Interviewer: How does an antibody get a grip on a mostly helical surface where greasy leucines sit right beside positively charged lysines and arginines?

Designer: It has to cover the hydrocarbon while leaving polar groups with partners or water. That is the problem posed by this GIY-YIG domain-containing protein from Nitrospirota. The structures and binding effects we discuss all come from computation, not measurement.

Interviewer: The target sequence is: MVVTSMDKSNNENWCVYVLKCRNDFLYIGLTNNIDRRLKEHERGTGSKFVRSHRPFELVKTIPCKNATQARSLEYNLKKLKRSRKIEVLNLGIEAVKR

The starting antibody Fv, numbered sequentially along each chain, is: VH: EVQLVQSGAEVKKPGASVKVSCKASGYDISTNSMYWVRQAPGQGLEWIGEILAKVDVRNFNEKFKSRATLTVDTSTSTAYLELSSLRSEDTAVYYCARLYKDAYWGQGTLVTVSS VL: DIQMTQSPSSLSASVGDRVTITCKASQNVDDELAWFQQKPGKAPKGLIYSASNLQSGVPSRFSGSGSGTDFTLTISSLQPEDFATYYCQQDYGDEDTFGQGTKVEIK

Backbone model:
Amino acid sequence: MVVTSMDKSNNENWCVYVLKCRNDFLYIGLTNNIDRRLKEHERGTGSKFVRSHRPFELVKTIPCKNATQARSLEYNLKKLKRSRKIEVLNLGIEAVKR
Amino acid sequence: EVQLVQSGAEVKKPGASVKVSCKASGYDISTNSMYWVRQAPGQGLEWIGEILAKVDVRNFNEKFKSRATLTVDTSTSTAYLELSSLRSEDTAVYYCARLYKDAYWGQGTLVTVSS
Amino acid sequence: DIQMTQSPSSLSASVGDRVTITCKASQNVDDELAWFQQKPGKAPKGLIYSASNLQSGVPSRFSGSGSGTDFTLTISSLQPEDFATYYCQQDYGDEDTFGQGTKVEIK
């Protein structure tokens, strides 16, 4: 029985994620490796928006089966007005477990 | 390959409710907003609302917000519109649609409200 | 709420004519504008998304242009099967809205 494959699949899991940035701005992104992406954002190499609105906090992750689903979800979430984005956060914020 | 298939025509009396189904195939219903649009006889298209099931959020045309309920059953890949307190002016063809880039529409469901 | 006004409300044209339909938004919608075709008794069919992108399977005689508040659908050479009503739709705002429609009649 090989348990290491479960750890690797978690590292390649697609998700859409939400950061709460400086001044309560919300940033929505997608990735197949949330731990790596958070490190990029912390180093200031992730995105211009997050770099200029530090500090940030990961407040939600939404797992997706693949890149196509992640892109569709990211698109539809970004179109939501702020009150609906906050509603998404209130439906059960998945705190990052490391 | 994307297909939206709706339930059959309905005849209702004023004050009743109707529940229209929309079965999606060829894509993941949960990560794509489902739109509901209606068209009264001889009239244009009127947006009712939308649901993004993965995150359980809905947007409504204010006109329908108090009477419309939008749900999705992801296990059967089926979206539902329920419209309550029906009036004669609710007589229309009701459509479901996925409007992400390439648009796909259901065939429509005629709901007739007669006194 | 963003209102969409189409012009003209109806038109008659001959096969082979160039047809232009306009859609004006009451406020900026960037490029979040789609065009649909609907024939009598049928569900709408997508033509254009994001103002200018032709949907798969749509004939190349259809094209869309514009951004902000002013948008145009053009049929470069009208065909008999293009008899239909055309709608624009914005999804930039919190509520989607459709134009009132433009009926195209073939002589």
């Amino acid at each position: 029985m090989v348990v290491t494959s479960m750890d690797k699949s978690n590292n390649e899991n697609w998700c859409v994620y939400v950061l709460k940035c400086r001044n309560d701005f919300l940033y929505i992104g997608l990735t197949n490796n949330i731990d790596r992406r958070l490190k990029e954002h912390e180093r200031g190499t992730g995105s211009k928006f997050v770099r200029s609105h530090r500090p940030f906090e990961l407040v939600k992750t939404i797992p997706c089966k693949n890149a196509t689903q992640a892109r569709s979800l990211e698109y539809n979430l970004k179109k939501l007005k702020r009150s609906r984005k906050i509603e998404v956060l209130n439906l059960g914020i998945e705190a990052v477990k490391r | 390959e994307v297909q939206l298939v709706q339930s059959g025509a309905e005849v209702k009396k004023p004050g009743a409710s109707v529940k229209v189904s929309c079965k999606a195939s060829g894509y993941d219903i949960s990560t794509n907003s489902m739109y509901w649009v209606r068209q009264a006889p001889g009239q244009g298209l009127e947006w009712i609302g939308e649901i993004l099931a993965k995150v359980d959020v809905r947007n409504f045309n204010e006109k329908f917000k108090s009477r419309a309920t939008l749900t999705v059953d992801t296990s059967t890949s089926t979206a539902y519109l329920e419209l309550s307190s029906l009036r004669s002016e609710d007589t229309a063809v009701y459509y479901c649609a996925r409007l992400y880039k390439d648009a796909y529409w259901g065939q429509g469901t005629l709901v007739t409200v007669s006194s | 709420d963003i209102q969409m006004t189409q012009s003209p409300s109806s038109l008659s044209a001959s096969v082979g004519d160039r047809v232009t339909i306009t859609c004006k938004a009451s406020q900026n919608v960037d490029d979040e504008l789609a065009w649909f075709q609907q024939k009598p008794g049928k569900a709408p069919k997508g033509l254009i998304y994001s103002a200018s992108n032709l949907q798969s399977g749509v004939p190349s005689r259809f094209s869309g242009s514009g951004s902000g508040t002013d948008f145009t659908l053009t049929i470069s050479s009208l065909q008999p099967e293009d008899f239909a009503t055309y709608y624009c739709q914005q999804d930039y705002g919190d509520e989607d809205t459709f134009g009132q429609g433009t009926k195209v009649e073939i002589k």

That is our first reference. Would I regret ordering arginine in place of heavy-chain Lys54 together with tyrosine in place of light-chain Asp94?

Designer: Probably; predicted binding gets far worse. In the reference, Lys54 lies against target Ile62 and Leu73 and hydrogen-bonds to the backbone of target Pro63, while Asp94 rests on target Lys81. The variant has no reliable pose, and either change could be responsible.

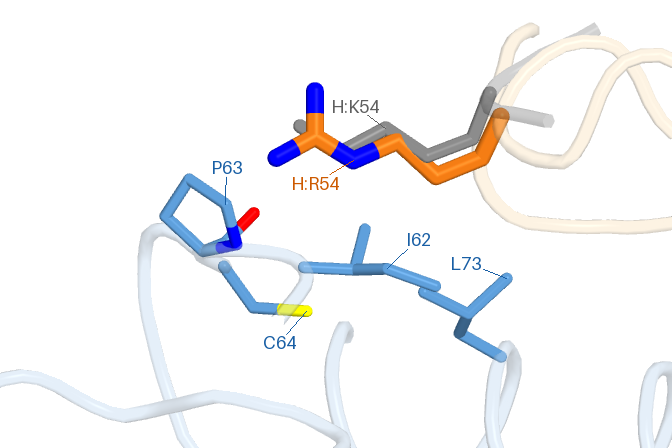
Arginine in place of heavy-chain Lys54, overlaid on the reference pose near target Ile62, Pro63 and Leu73, with the old side chain gray, the new one orange and the target blue. Here and below, any dashes link polar atoms that lie close in one sampled model; the discussion ignores those that don't recur across predictions.

Interviewer: Would isoleucine in place of heavy-chain Tyr100 be worth keeping?

Designer: Not especially; predicted binding barely changes, so the reference stays. Tyrosine contacts target Ser72 and Tyr75, whereas isoleucine contacts Tyr75 and Lys79. The hydrogen bond to target Asn76 also passes from heavy-chain Ser33 to Asn32. The gains and losses seem to cancel.

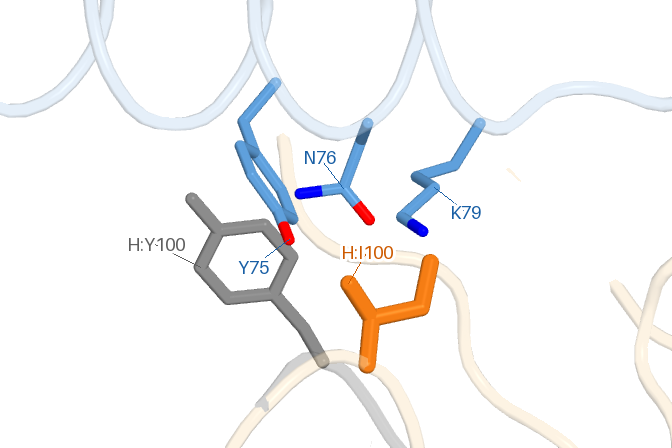
Isoleucine in place of heavy-chain Tyr100, with the old binder overlaid on the new pose, near target Tyr75, Asn76 and Lys79.

Interviewer: How does alanine in place of heavy-chain Thr31 look, paired with lysine in place of heavy-chain Tyr100?

Designer: Promising: predicted binding improves, and this becomes the reference. Ala31 gives up threonine's contact with target Gln69, keeps Leu73, and hydrogen-bonds to Asn76 through its backbone. Lys100 lies along target Tyr75 and Lys79, and the heavy-chain Lys101 backbone bonds to Tyr75. The loops may sit better against the helix, but neither change can take sole credit.

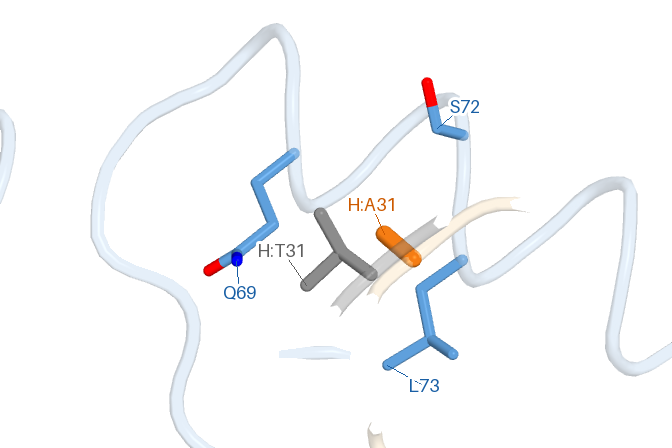
Alanine in place of heavy-chain Thr31, near target Gln69, Ser72 and Leu73.

Interviewer: Is glycine in place of light-chain Asp96 a favourable change?

Designer: No, the prediction is strongly unfavourable. In the reference, Asp96 forms a salt bridge with target Lys81. Glycine removes the charge and loosens the backbone, and no convincing pose remains. We keep aspartate.

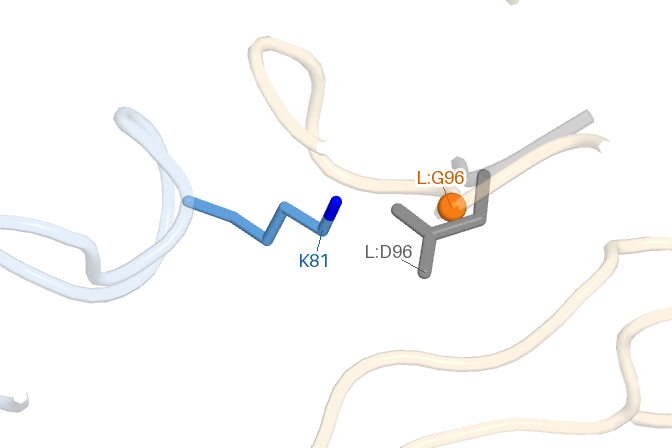
Glycine in place of light-chain Asp96, overlaid on the reference pose beside target Lys81.

Interviewer: Is it true that valine in place of light-chain Glu32 would leave binding unaffected?

Designer: No, predicted binding drops, so glutamate stays. Its salt bridge with target Lys79 gives way to simple packing, and the antibody takes a different pose. Valine can touch the lysine but cannot balance its charge, which probably explains the loss.

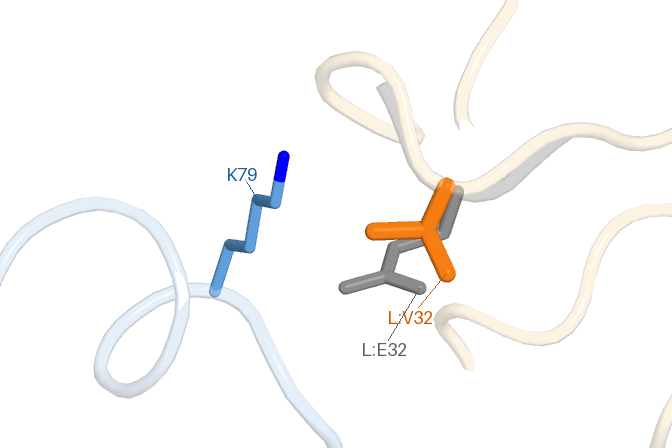
Valine in place of light-chain Glu32, with the old binder overlaid on the new pose, beside target Lys79.

Interviewer: Would I regret histidine in place of light-chain Ser50?

Designer: Probably; binding is predicted to be much worse. Serine only grazes target Lys79, yet the variant finds no dependable pose. The ring may crowd that lysine, though such a faint original contact explains little.

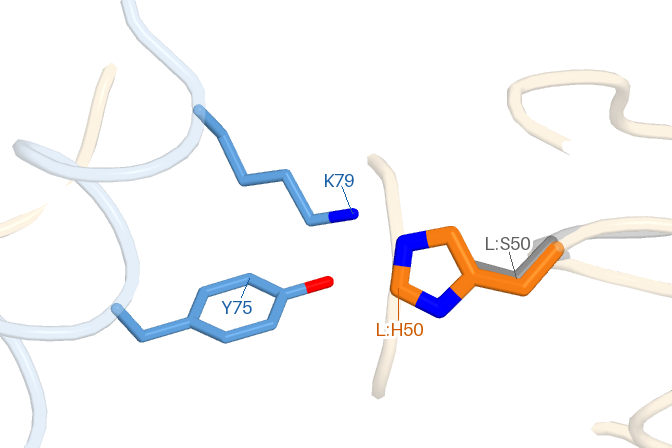
Histidine in place of light-chain Ser50, overlaid on the reference pose near target Tyr75 and Lys79.

Interviewer: Is glutamate in place of light-chain Asp94 worth adopting?

Designer: Yes, predicted binding improves, making this the reference. By now the aspartate only brushes target Lys81 and Ser83. Glutamate settles against Lys81 and hydrogen-bonds to Ser83. The charge is the same, so the extra methylene probably helps by extending its reach.

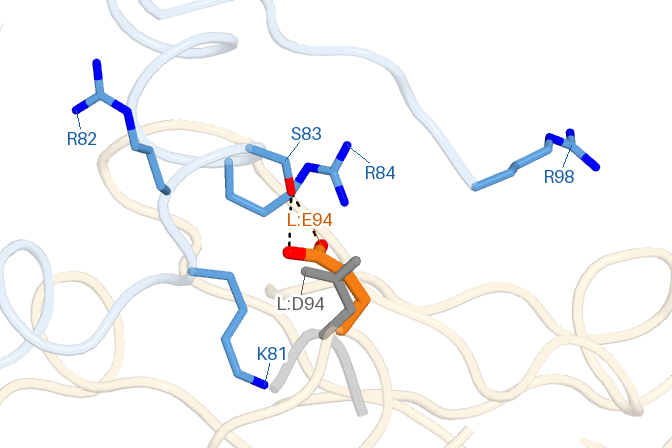
Glutamate in place of light-chain Asp94, near target Lys81, Arg82, Ser83 and Arg84.

Interviewer: How does histidine in place of heavy-chain Ser30 look, with tyrosine in place of heavy-chain Asp56?

Designer: Very poor; predicted binding deteriorates sharply. In the reference, Ser30 hydrogen-bonds to target Gln69, while Asp56 has no lasting target contact. The variant cannot be placed reliably. Losing that bond or adding bulk could matter, but the changes cannot be separated.

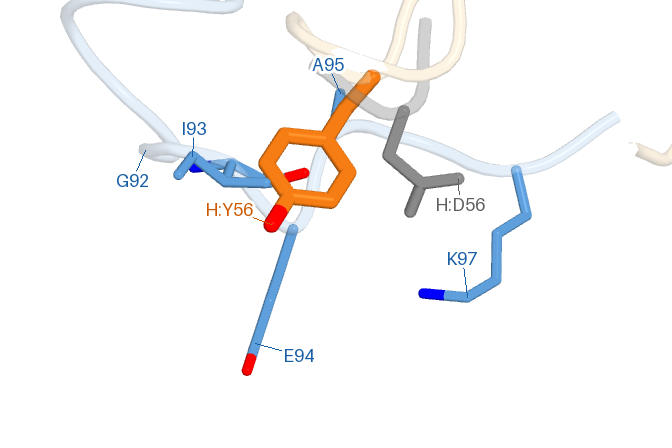
Tyrosine in place of heavy-chain Asp56, overlaid on the reference pose near target Ile93, Glu94 and Lys97.

Interviewer: Is aspartate in place of heavy-chain Lys100 favourable?

Designer: No, it is predicted to be unfavourable, and lysine stays. Aspartate still touches target Tyr75 but no longer Lys79, and the heavy-chain Lys101 backbone bond to Tyr75 disappears. Light-chain Asp91 gains a salt bridge to Lys79, evidently not enough. Tyrosine, isoleucine and lysine all offer more hydrocarbon, which may matter more here than complementary charge.

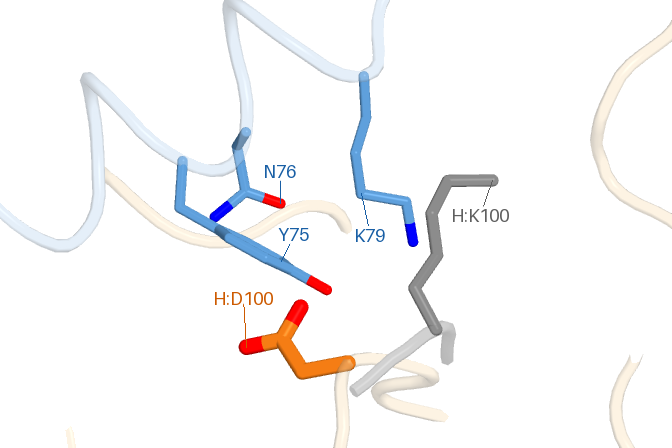
Aspartate in place of heavy-chain Lys100, near target Tyr75, Asn76 and Lys79.

Interviewer: Would serine in place of light-chain Asp96 leave binding unaffected?

Designer: No, predicted binding falls steeply. Serine cannot form aspartate's salt bridge with target Lys81, and no credible pose emerges. Since a small polar residue fares as badly as glycine, the missing carboxylate is a likelier cause than backbone flexibility.

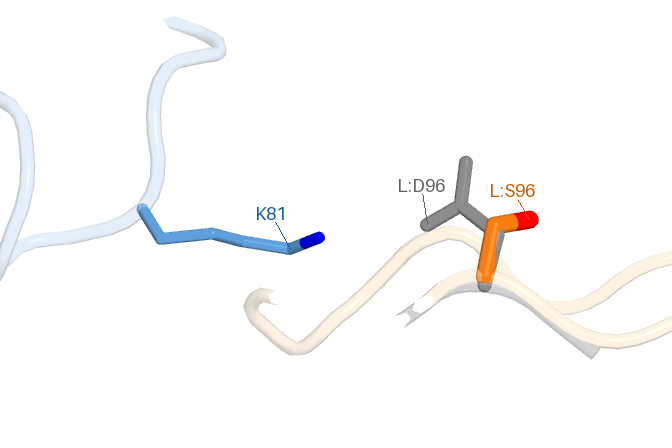
Serine in place of light-chain Asp96, overlaid on the reference pose beside target Lys81.

Interviewer: Is isoleucine in place of heavy-chain Ser33 something I'd regret?

Designer: No, it improves predicted binding and becomes the reference. Serine offers just a backbone hydrogen bond to target Asn76. Isoleucine keeps that and nestles against Asn76, Lys79 and Leu80, apparently filling spare room with hydrocarbon. Light-chain Glu94 trades its Lys81 contact for bonds to the target backbone at Arg82 and Ser83, while heavy-chain Asn59 loses its bond to target Arg84 and meets Lys81.

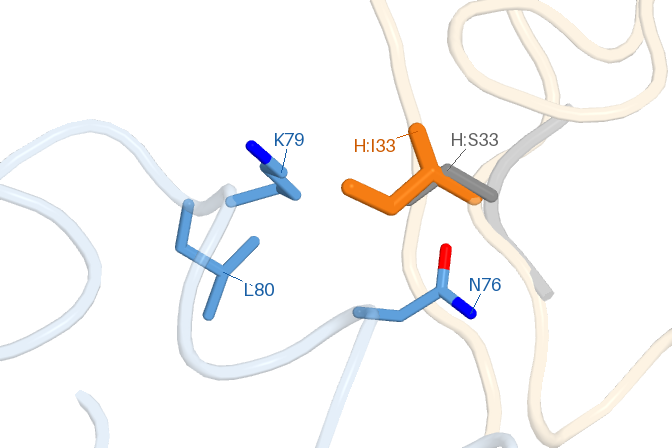
Isoleucine in place of heavy-chain Ser33, near target Asn76, Lys79 and Leu80.

Interviewer: Would valine in place of light-chain Glu95 be worth keeping?

Designer: Not especially; computed binding hardly moves, so we retain glutamate. It only skims target Lys81, and valine makes no consistent contact. Unlike its neighbour Asp96, this acid has no salt bridge to lose.

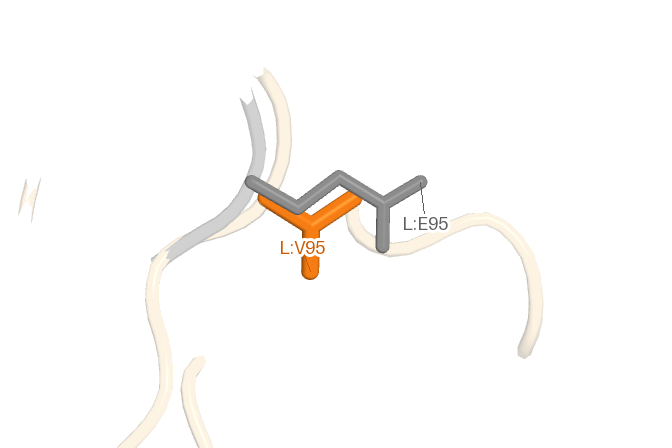
Valine in place of light-chain Glu95, with no target residue close enough to be drawn.

Interviewer: How does glycine in place of heavy-chain Leu52 look, alongside serine in place of light-chain Gly93?

Designer: Poor; predicted binding is far worse. In the reference, Leu52 covers target Asn76, Leu77 and Leu80, while Gly93 scarcely reaches target Lys81. The variant's pose is too uncertain to read. Removing the leucine probably leaves a hollow, though serine may contribute too.

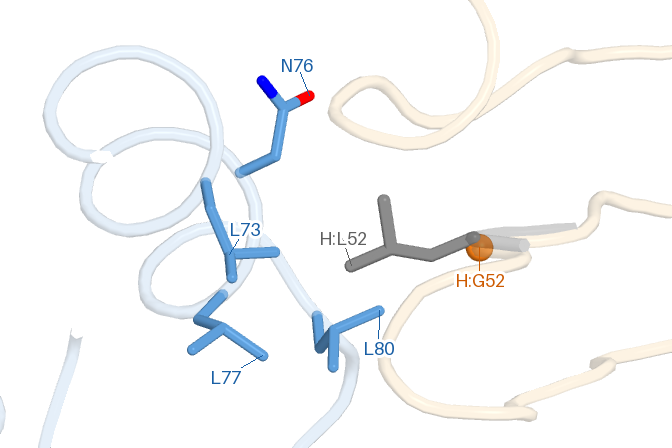
Glycine in place of heavy-chain Leu52, overlaid on the reference pose near target Leu73, Asn76, Leu77 and Leu80.

Interviewer: Is isoleucine in place of heavy-chain Leu52 favourable?

Designer: No, it is predicted to be very unfavourable, so leucine stays. Its close packing dwindles to glancing contacts with target Leu73, Asn76 and Leu77. Heavy-chain Ile33, Val57 and Asn59 also lose touch with target Lys79, Leu80 and Lys81, respectively. Isoleucine is equally large but branches nearer the backbone, which suggests that shape matters as well as greasiness.

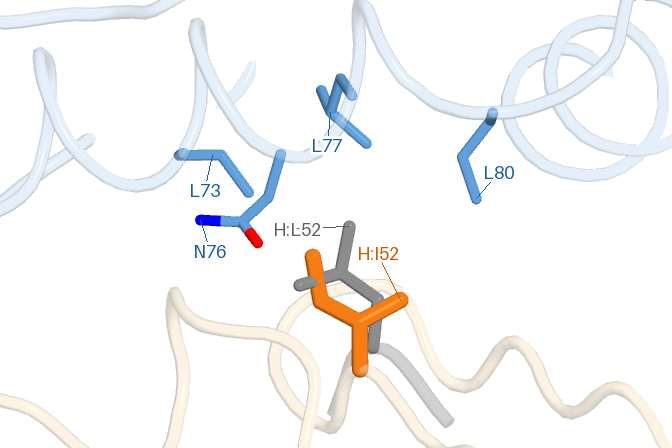
Isoleucine in place of heavy-chain Leu52, near target Leu73, Asn76, Leu77 and Leu80.

Interviewer: Would lysine in place of heavy-chain Val57, with tryptophan in place of light-chain Glu32, leave binding unaffected?

Designer: No, predicted binding plunges, and no trustworthy pose remains. In the reference, Val57 sits against target Leu80, Arg84 and Val88, so lysine would bring positive charge beside an arginine. Tryptophan removes the salt bridge to target Lys79, as valine does. Either could hurt.

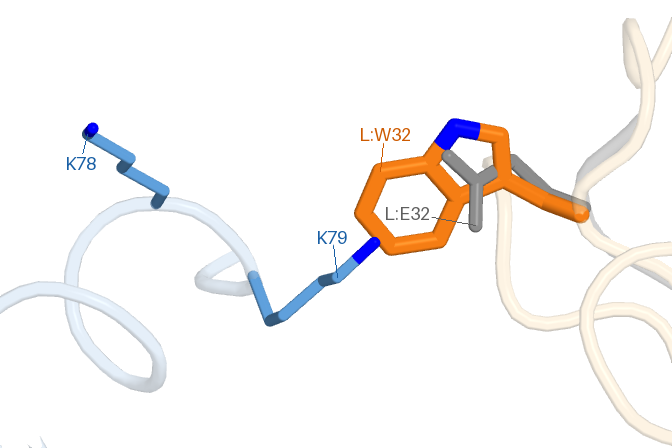
Tryptophan in place of light-chain Glu32, overlaid on the reference pose near target Lys78 and Lys79.

Interviewer: Would I regret tryptophan in place of heavy-chain Glu50?

Designer: Probably; predicted binding worsens, and glutamate stays. It hardly reaches target Lys81, whereas tryptophan presses on Leu80. However, heavy-chain Leu52 loses Leu80, and heavy-chain Asn32 and Ile33 lose packing on target Asn76 and Lys79, respectively. The ring seems to displace useful neighbours, even though heavy-chain Asn59 regains its bond to target Arg84.

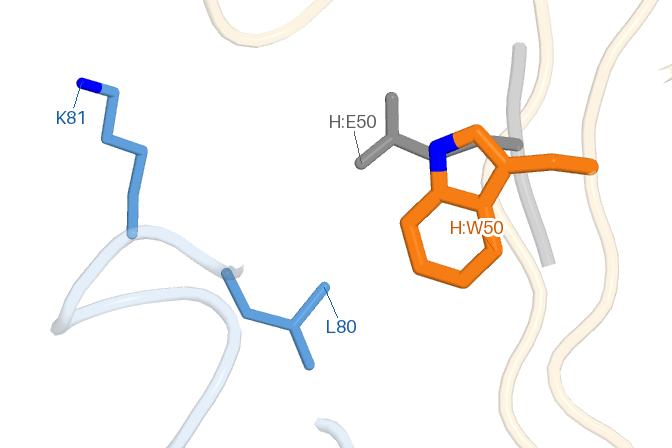
Tryptophan in place of heavy-chain Glu50, near target Leu80 and Lys81.

Interviewer: Would tryptophan in place of heavy-chain Ile33 be worth keeping?

Designer: No, predicted binding declines. Tryptophan touches the same target residues, Asn76, Lys79 and Leu80, and heavy-chain Tyr35 and Glu50 gain polar contacts with Lys79. But heavy-chain Leu52 again loses Leu80, heavy-chain Asn32 loses packing on Asn76, and heavy-chain Val55 shifts from target Val88 to Leu89. I infer that serine underfills this space and tryptophan overfills it.

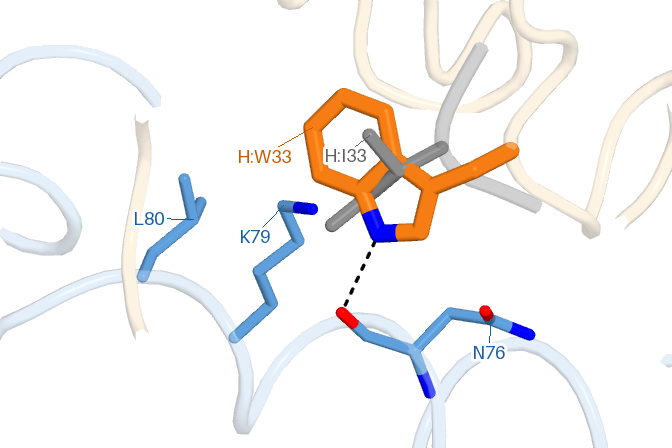
Tryptophan in place of heavy-chain Ile33, near target Asn76, Lys79 and Leu80.

Interviewer: Which design comes out best overall?

Designer: The one carrying heavy-chain Ala31, Ile33 and Lys100 with light-chain Glu94. It is predicted to bind far better than the start, with a confidently modelled interface. Its sequence is: VH: EVQLVQSGAEVKKPGASVKVSCKASGYDISANIMYWVRQAPGQGLEWIGEILAKVDVRNFNEKFKSRATLTVDTSTSTAYLELSSLRSEDTAVYYCARLKKDAYWGQGTLVTVSS VL: DIQMTQSPSSLSASVGDRVTITCKASQNVDDELAWFQQKPGKAPKGLIYSASNLQSGVPSRFSGSGSGTDFTLTISSLQPEDFATYYCQQDYGEEDTFGQGTKVEIK

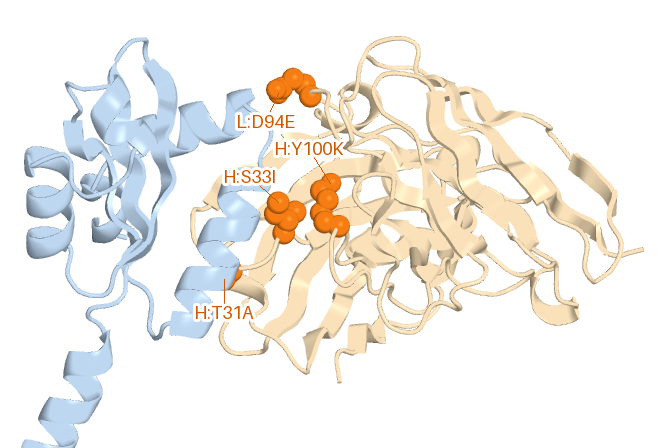
The whole final complex, with the target pale blue, the binder pale orange and side chains that differ from the start as orange spheres.

Interviewer: So what does this target want from a binder?

Designer: The predictions favour well-fitted aliphatic side chains over target Leu77, Leu80 and Val88, supplied by heavy-chain Ile33, Leu52, Val55 and Val57. Heavy-chain residues 31 to 33 provide hydrogen bonds to target Asn76, and position 100 seems to need hydrocarbon against target Tyr75. Heavy-chain Asp28 and Lys54 hold the edge around target Pro63, Lys65 and Gln69, though neither is changed alone.

On the basic patch, they favour light-chain carboxylates: Glu32 for target Lys79, Asp96 for Lys81, and the longer Glu94 to reach Ser83. They argue against neutralising those salt bridges, reshaping heavy-chain Leu52, or putting bulky rings at heavy-chain 33 or at position 50 of either chain.